Interviewer: The target is a helix-turn-helix domain-containing protein from Xanthomonas phaseoli.

Target sequence: MPSRPARARPPSKARLVFAANVKNARREQDLLQKDLHERTGLSLAYLSDVERGKANISIDNADLIARALGRPLHQLLNPCQQQLQTDPP

Starting nanobody, numbered sequentially along the chain: DVQLVESGGGLVQPGGSLRLSCAASESIASINSIAWYRQGPGEQRELVAVITINGYINYADSVKGRFTISRDNAKNMVYLLMSNLRPEDTAVYYCNRGSRSPWGQGTQVTVSS

Computed backbone of the complex, before any changes:
Amino acid sequence: MPSRPARARPPSKARLVFAANVKNARREQDLLQKDLHERTGLSLAYLSDVERGKANISIDNADLIARALGRPLHQLLNPCQQQLQTDPP
Amino acid sequence: DVQLVESGGGLVQPGGSLRLSCAASESIASINSIAWYRQGPGEQRELVAVITINGYINYADSVKGRFTISRDNAKNMVYLLMSNLRPEDTAVYYCNRGSRSPWGQGTQVTVSS
Repeated sequence: MPSRPARARPPSKARLVFAANVKNARREQDLLQKDLHERTGLSLAYLSDVERGKANISIDNADLIARALGRPLHQLLNPCQQQLQTDPP
Repeated sequence: DVQLVESGGGLVQPGGSLRLSCAASESIASINSIAWYRQGPGEQRELVAVITINGYINYADSVKGRFTISRDNAKNMVYLLMSNLRPEDTAVYYCNRGSRSPWGQGTQVTVSS
């Protein structure tokens, strides 16, 4: 067994942005993670990891989540999304 | 709480068409997404189609190309137009915002040869 990928690298900024934007978009739509599970087929544990920034998500899975939320993937990677969502009364 | 009421179900022959209606008690312009689900005899409820407030639409693979979801904000209605119906489409159909909201009575669709 030549490799042991045990490196504890901190999550990238992009992963943390995606995690927050997914969580905020889901909450804005009054959805549970169970609803995303039903729309995507991704496990509840995986979806929880995604929203906590613990999953090294593939582009295909990120796109699947974006489609389930009715958002283009690029919006979920945009760090400015949270500012727009926190302005309403 | 927003109430969603399903109607338009019935008995139809294979290959037929049927339009289901989801009437909302309040403006749907404030509802982020509305989806149709179905539950066949002895089966788990499955997602059929979803439409979001920003106009994105997704379908289950089993109904893609045959079913069309739409919304009419002025009438507070969401529709599911079902074409080329098959016996496996037989189910109780529900509209809902997601699993946090209570399920309605549903509307029965029976496709019988």

Designer: The structures and binding effects discussed here are plausible, but they are computed, not measured.

Interviewer: What does S33K do in the nanobody's CDR1?

Designer: Predicted binding is sharply reduced. Ser33 hydrogen-bonds to the target's Arg39, whereas the lysine design has no reliable placement on the target. A long, positive side chain probably fits poorly beside that arginine.

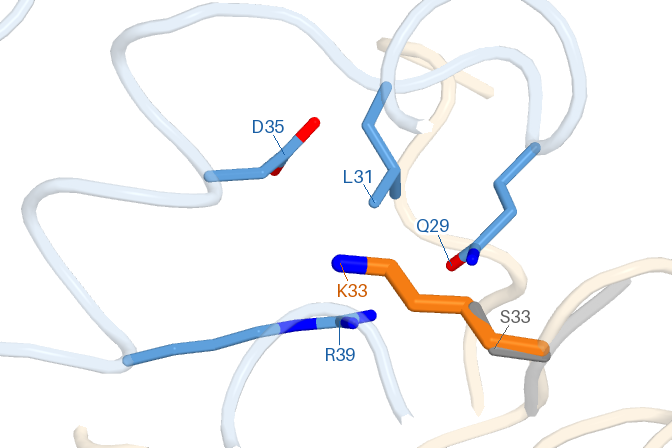
S33K laid onto the baseline pose near Gln29, Leu31, Asp35 and Arg39, with the old side chain gray, the new one orange and target residues blue. Here and below, any dashes link polar atoms that lie close in one sampled model; the description keeps to bonds found in a majority of the models.

Interviewer: And V50K, in CDR2?

Designer: This is expected to be a much weaker binder. Val50 only grazes the target's Arg39, and with lysine no clear binding mode emerges. Added length and charge repulsion could both contribute. The starting design remains the baseline.

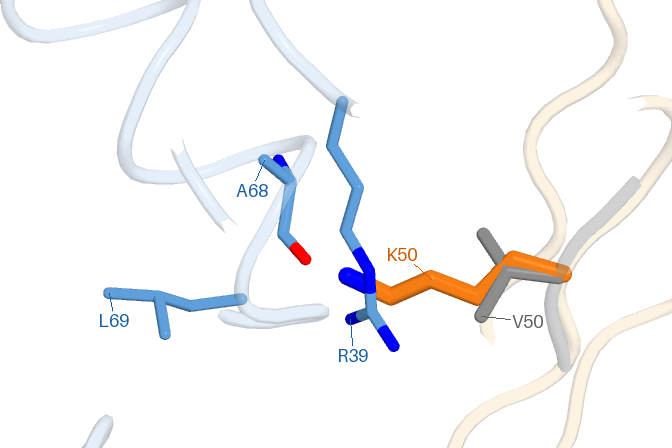
V50K overlaid on the baseline pose, with target residues Arg39, Ala68 and Leu69.

Interviewer: What about I28L/R97Y/R100Y, spanning CDR1 and CDR3?

Designer: Predicted affinity is higher, and this becomes the baseline. Both arginines give up salt bridges to the target's Asp30. Tyr97 just brushes the target's Leu31 and Arg39, while Tyr100 makes no lasting contact, nor does either residue at position 28.

The nanobody shifts, however. Its Asn32 now hydrogen-bonds to Asp30, its Ser33 rests against Leu31, and its framework Arg45 forms a salt bridge with the target's Glu38. The gain may come from this repositioning, though no single mutation can be credited.

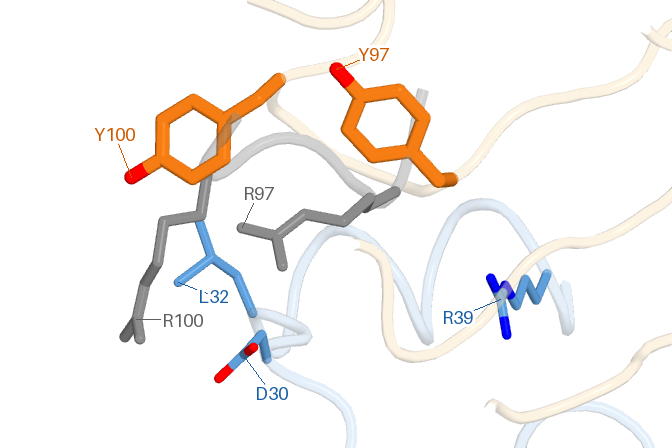
R97Y/R100Y, shown with the target's Asp30, Leu32 and Arg39.

Interviewer: How does Y56E fare in CDR2?

Designer: Predicted binding is greatly reduced. Tyr56 lies against the target's Arg71, and the glutamate design finds no dependable pose. Opposite charges might seem a natural match, but the arginine appears to be better served by a broad aromatic face.

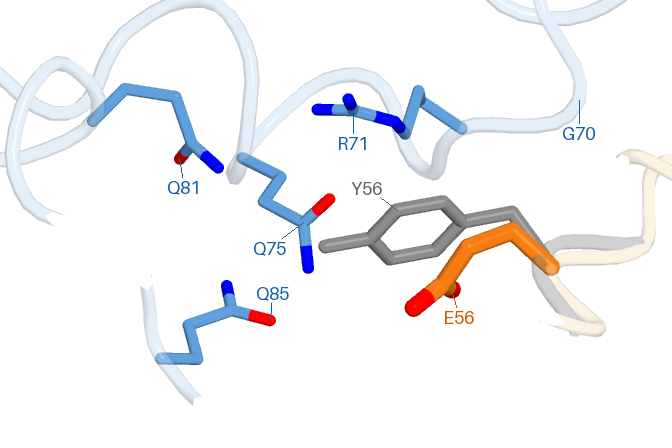
Y56E placed on the baseline pose, near the target's Gly70, Arg71 and Gln75.

Interviewer: Suppose we combine S33E/A35G/V50E, across CDR1 and CDR2.

Designer: Predicted affinity is far lower, and the binding mode is unresolved. In the baseline, Ser33 hydrogen-bonds to the target's Gln29 and Arg39, Ala35 lightly touches Arg39, and Val50 sits against the target's Ala68 and Gly70. Glutamates may crowd these spots or bury charge, but the mutations' effects cannot be separated.

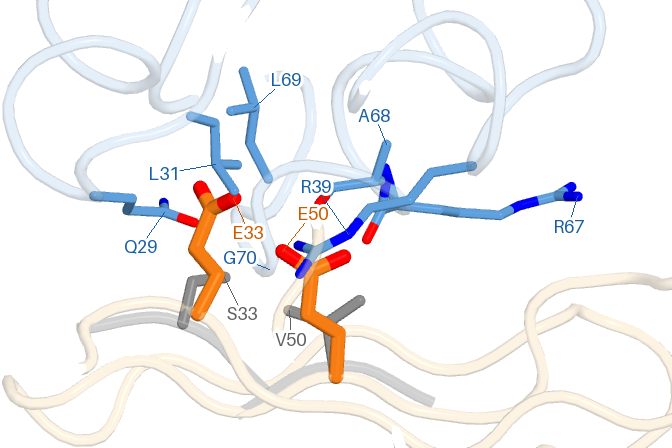
S33E/V50E on the baseline pose, with target residues including Gln29, Arg39, Ala68 and Gly70.

Interviewer: What happens with I53S/Y56E/Y97R, in CDR2 and CDR3?

Designer: It is expected to be a far weaker binder, with no convincing pose. Ile53 has no persistent contact to lose and Tyr97 only marginal ones, but Tyr56's ring is again taken from the target's Arg71. Y56E alone has a similar effect, so this says little about the other mutations.

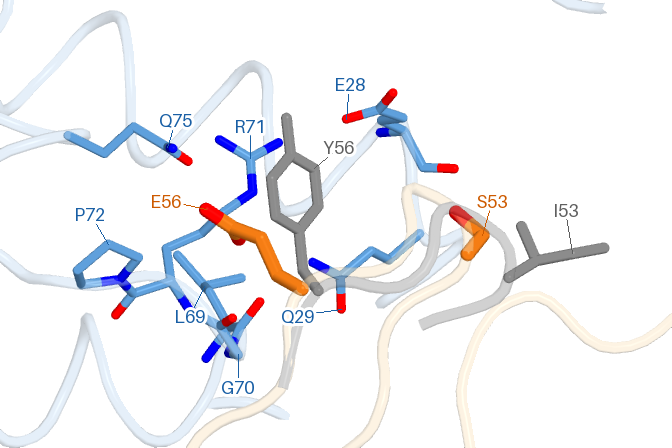
I53S/Y56E superimposed on the baseline pose, with the target's Gln29, Gly70 and Arg71.

Interviewer: And Y59R/N96P/S99G, in the same loops?

Designer: Predicted binding is heavily reduced, and the complex is left uncertain. Tyr59 and Asn96 only skim the target's Arg67 and Arg39, respectively, while Ser99 hydrogen-bonds to the target's Asp35 through both backbone and side chain. Glycine removes that hydroxyl, proline may reshape CDR3, and Arg59 puts positive charge near Arg67. Any of these could be responsible.

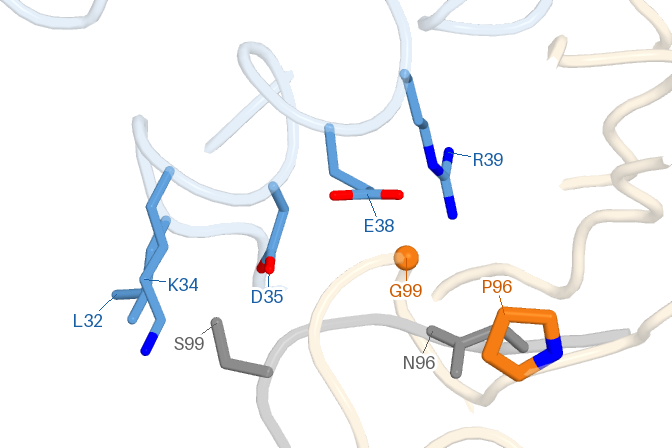
N96P/S99G laid over the baseline pose, near the target's Asp35, Glu38 and Arg39.

Interviewer: What does N58V do by itself in CDR2?

Designer: Predicted affinity is much lower. Asn58 nestles against the target's Arg67 and Gly70 and hydrogen-bonds to the backbone of its Arg71. Valine is similar in size, but its branched, nonpolar side chain cannot make that bond, which may be why no trustworthy pose remains.

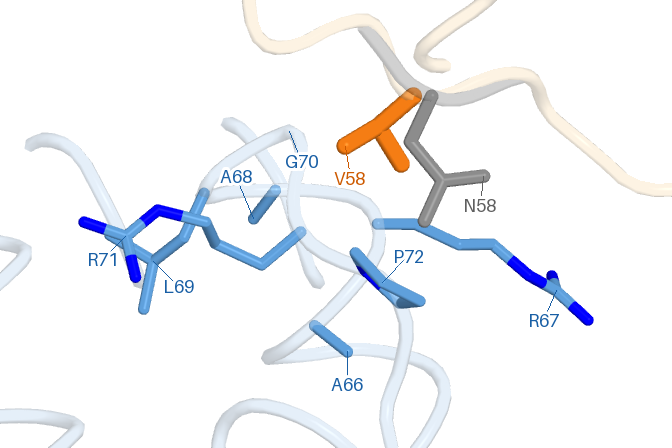
N58V on the baseline pose, with the target's Arg67, Gly70 and Arg71.

Interviewer: How about Y59A, next door?

Designer: This is expected to be a stronger binder, and it becomes the baseline. Tyrosine and alanine both make only glancing contact with the target's Arg67, so the contacts do not explain the gain.

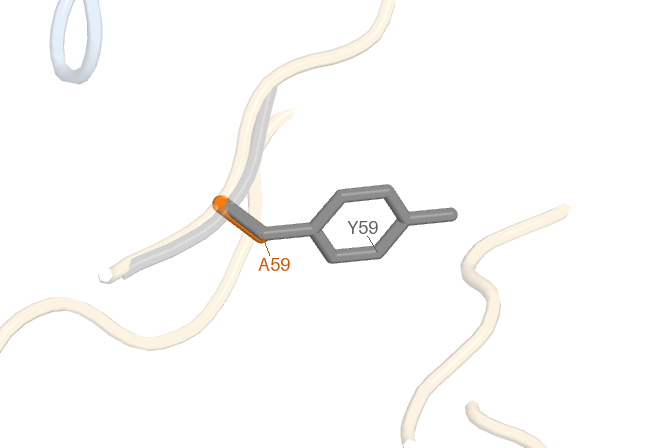
Y59A in close-up, with no target residue near enough to be drawn.

Interviewer: With Ala59 in place, what does Y56E do?

Designer: Predicted binding is again severely reduced. Tyr56 still leans on the target's Arg71, and glutamate again leaves the nanobody without a well-defined position. The ring seems to matter in both backgrounds.

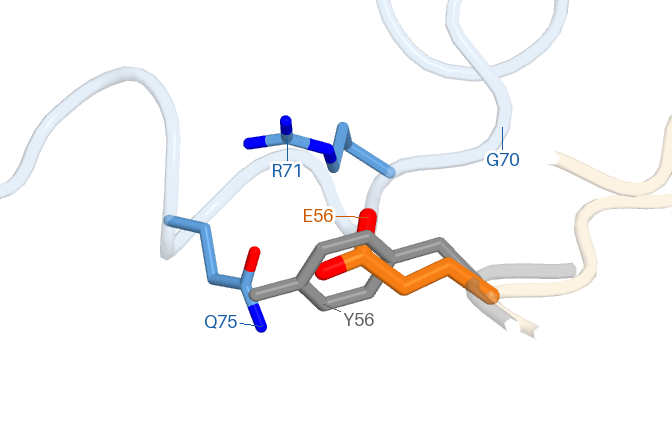
Y56E overlaid on the baseline pose, beside the target's Gly70, Arg71 and Gln75.

Interviewer: Back in CDR1, what about N32K?

Designer: Predicted binding is improved, so Lys32 joins the baseline. Asn32 hydrogen-bonds to the target's Asp30 and the backbone of its Glu28. Lysine gives up the backbone bond, keeps contact with the target's Gln29, and lies along Asp30, forming a salt bridge. That charge pairing probably outweighs the loss.

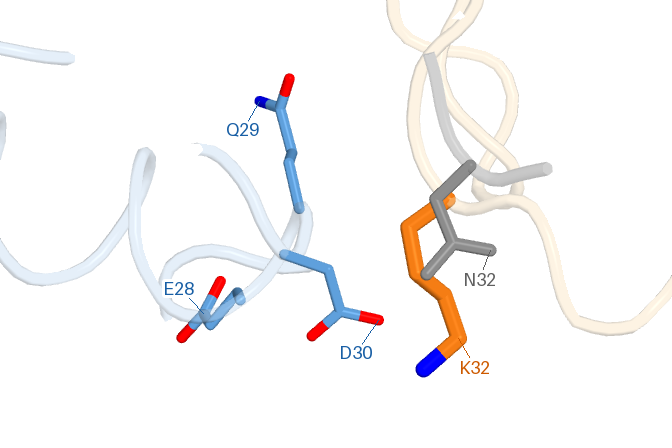
N32K with the target's Glu28, Gln29 and Asp30.

Interviewer: And K32H at that same position?

Designer: Predicted affinity is lower, so Lys32 stays. Histidine still touches the target's Gln29 and Asp30 and recovers the hydrogen bond to Glu28's backbone, but the salt bridge is gone. Histidine is mostly uncharged at neutral pH, so this supports the idea that positive charge is what helps here.

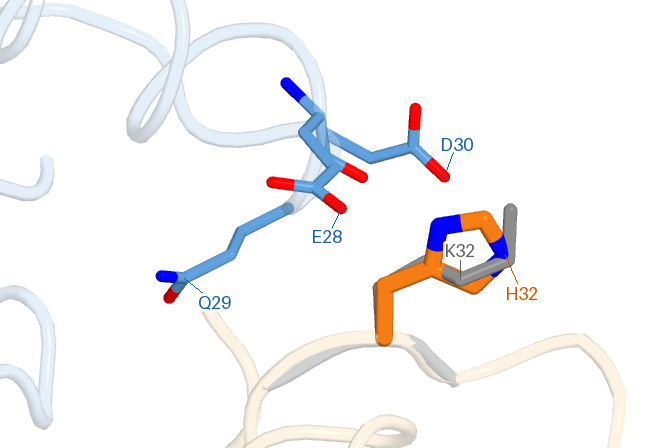
K32H beside the target's Glu28, Gln29 and Asp30.

Interviewer: What comes of N54D/Y97W/G98D, in CDR2 and CDR3?

Designer: The result is expected to be a much weaker binder, with no settled placement. Asn54 makes no regular contact, Tyr97 grazes the target's Leu31 and Arg39, and Gly98 just reaches its Asp35. Asp98 might repel Asp35 or strain the loop, and tryptophan might be too bulky, but neither explanation is isolated.

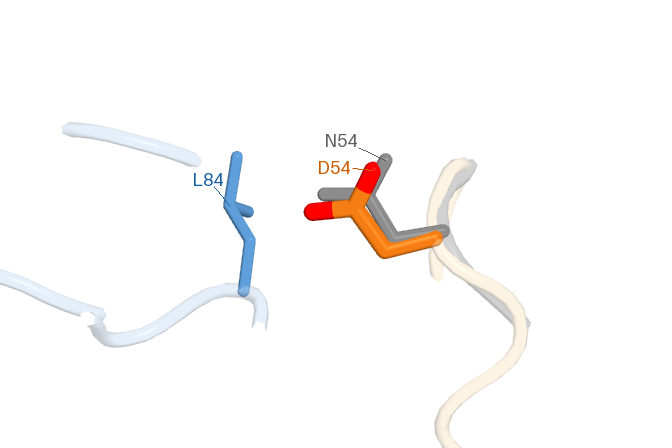
N54D set on the baseline pose, with the target's Leu84.

Interviewer: How does Y56W compare with the baseline?

Designer: Predicted binding is essentially unchanged, and the baseline keeps Tyr56. Tryptophan preserves the contact with the target's Arg71 and extends to its Pro72 and Gln75. Either large aromatic ring seems to serve, and the extra reach brings no clear benefit.

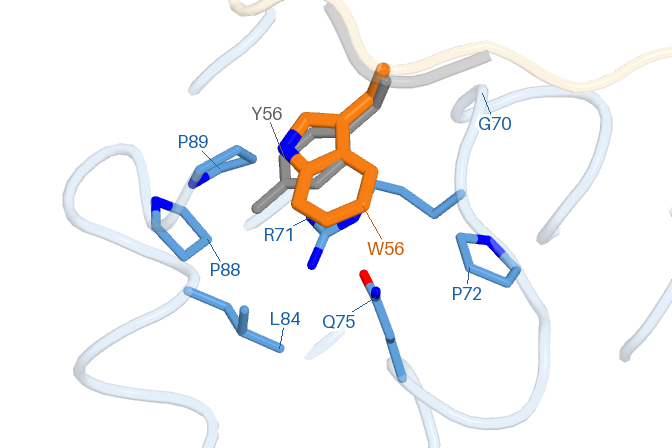
Y56W with target residues including Arg71, Pro72 and Gln75.

Interviewer: What about Y56H/N58F/A59S, all in CDR2?

Designer: Predicted affinity is far lower. His56 still meets the target's Arg71, and Phe58 its Arg67 and Gly70, but the hydrogen bond from position 58 to Arg71's backbone disappears. Ser59 loses the faint touch on Arg67.

Elsewhere, the nanobody's Ile57 loses its backbone hydrogen bond with Gly70, while its Tyr37 and Val50 part from the target's Glu38 and Ala68, respectively. The interface loosens well beyond the mutations. Losing Asn58 is a plausible cause, given N58V, though the others may contribute.

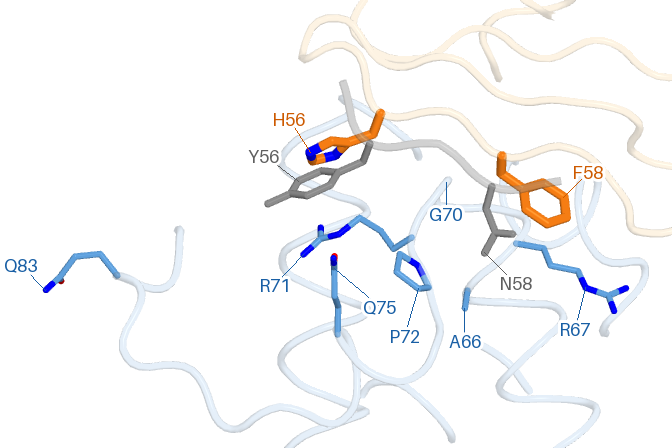
Y56H/N58F with the target's Arg67, Gly70 and Arg71.

Interviewer: And S33N, in CDR1?

Designer: Predicted binding is drastically reduced, with no credible pose. Ser33 fits against the target's Gln29 and Leu31 while hydrogen-bonding to Gln29 and Arg39. Asparagine can form hydrogen bonds too, so polarity alone seems insufficient. Taken with lysine, and glutamate in its combination, this suggests there is little room for anything larger than serine.

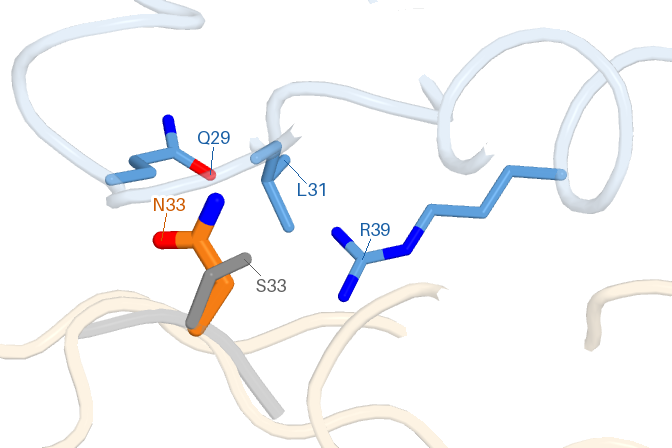
S33N laid onto the baseline pose, with the target's Gln29, Leu31 and Arg39.

Interviewer: Which design is best overall?

Designer: The one carrying I28L/N32K/Y59A/R97Y/R100Y. It is expected to be a much stronger binder than the starting nanobody, and its interface is modelled with confidence.

Its sequence is: DVQLVESGGGLVQPGGSLRLSCAASESLASIKSIAWYRQGPGEQRELVAVITINGYINAADSVKGRFTISRDNAKNMVYLLMSNLRPEDTAVYYCNYGSYSPWGQGTQVTVSS

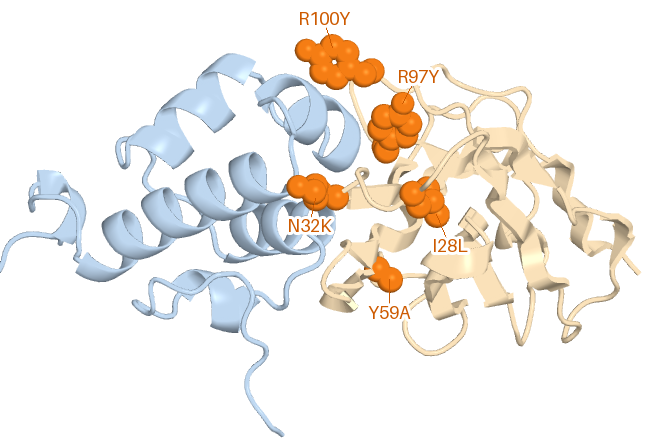
The whole final complex, with the target pale blue, the nanobody pale orange and side chains that differ from the start as orange spheres.

Interviewer: So what does this target want from a binder?

Designer: In CDR1, the predictions favor a positive side chain at position 32, paired with the target's Asp30, and a small hydroxyl at 33, between the target's Gln29, Leu31 and Arg39.

In CDR2, they favor a compact nonpolar residue at 50, against the target's Ala68 and Gly70, and tyrosine or tryptophan at 56, against its Arg71. Ile57's backbone and Asn58 hydrogen-bond to the backbone of that same target loop. Alanine is preferred to tyrosine at 59, for unclear reasons.

The best model also has the nanobody's Ser99 bonded to the target's Asp35. Its framework contributes too, although those residues are never varied: Tyr37, Arg45 and Trp103 meet the target's Glu38, Leu47 lies against its Arg39, Arg67 and Ala68, and Asp61 forms a salt bridge with Arg67.

The predictions argue against enlarging Ser33, putting charge at 50, trading the ring at 56 for glutamate, or making 58 hydrophobic. A nearby opposite charge is not enough to justify a mutation, and an existing salt bridge can be worth giving up when the whole nanobody settles into a better fit.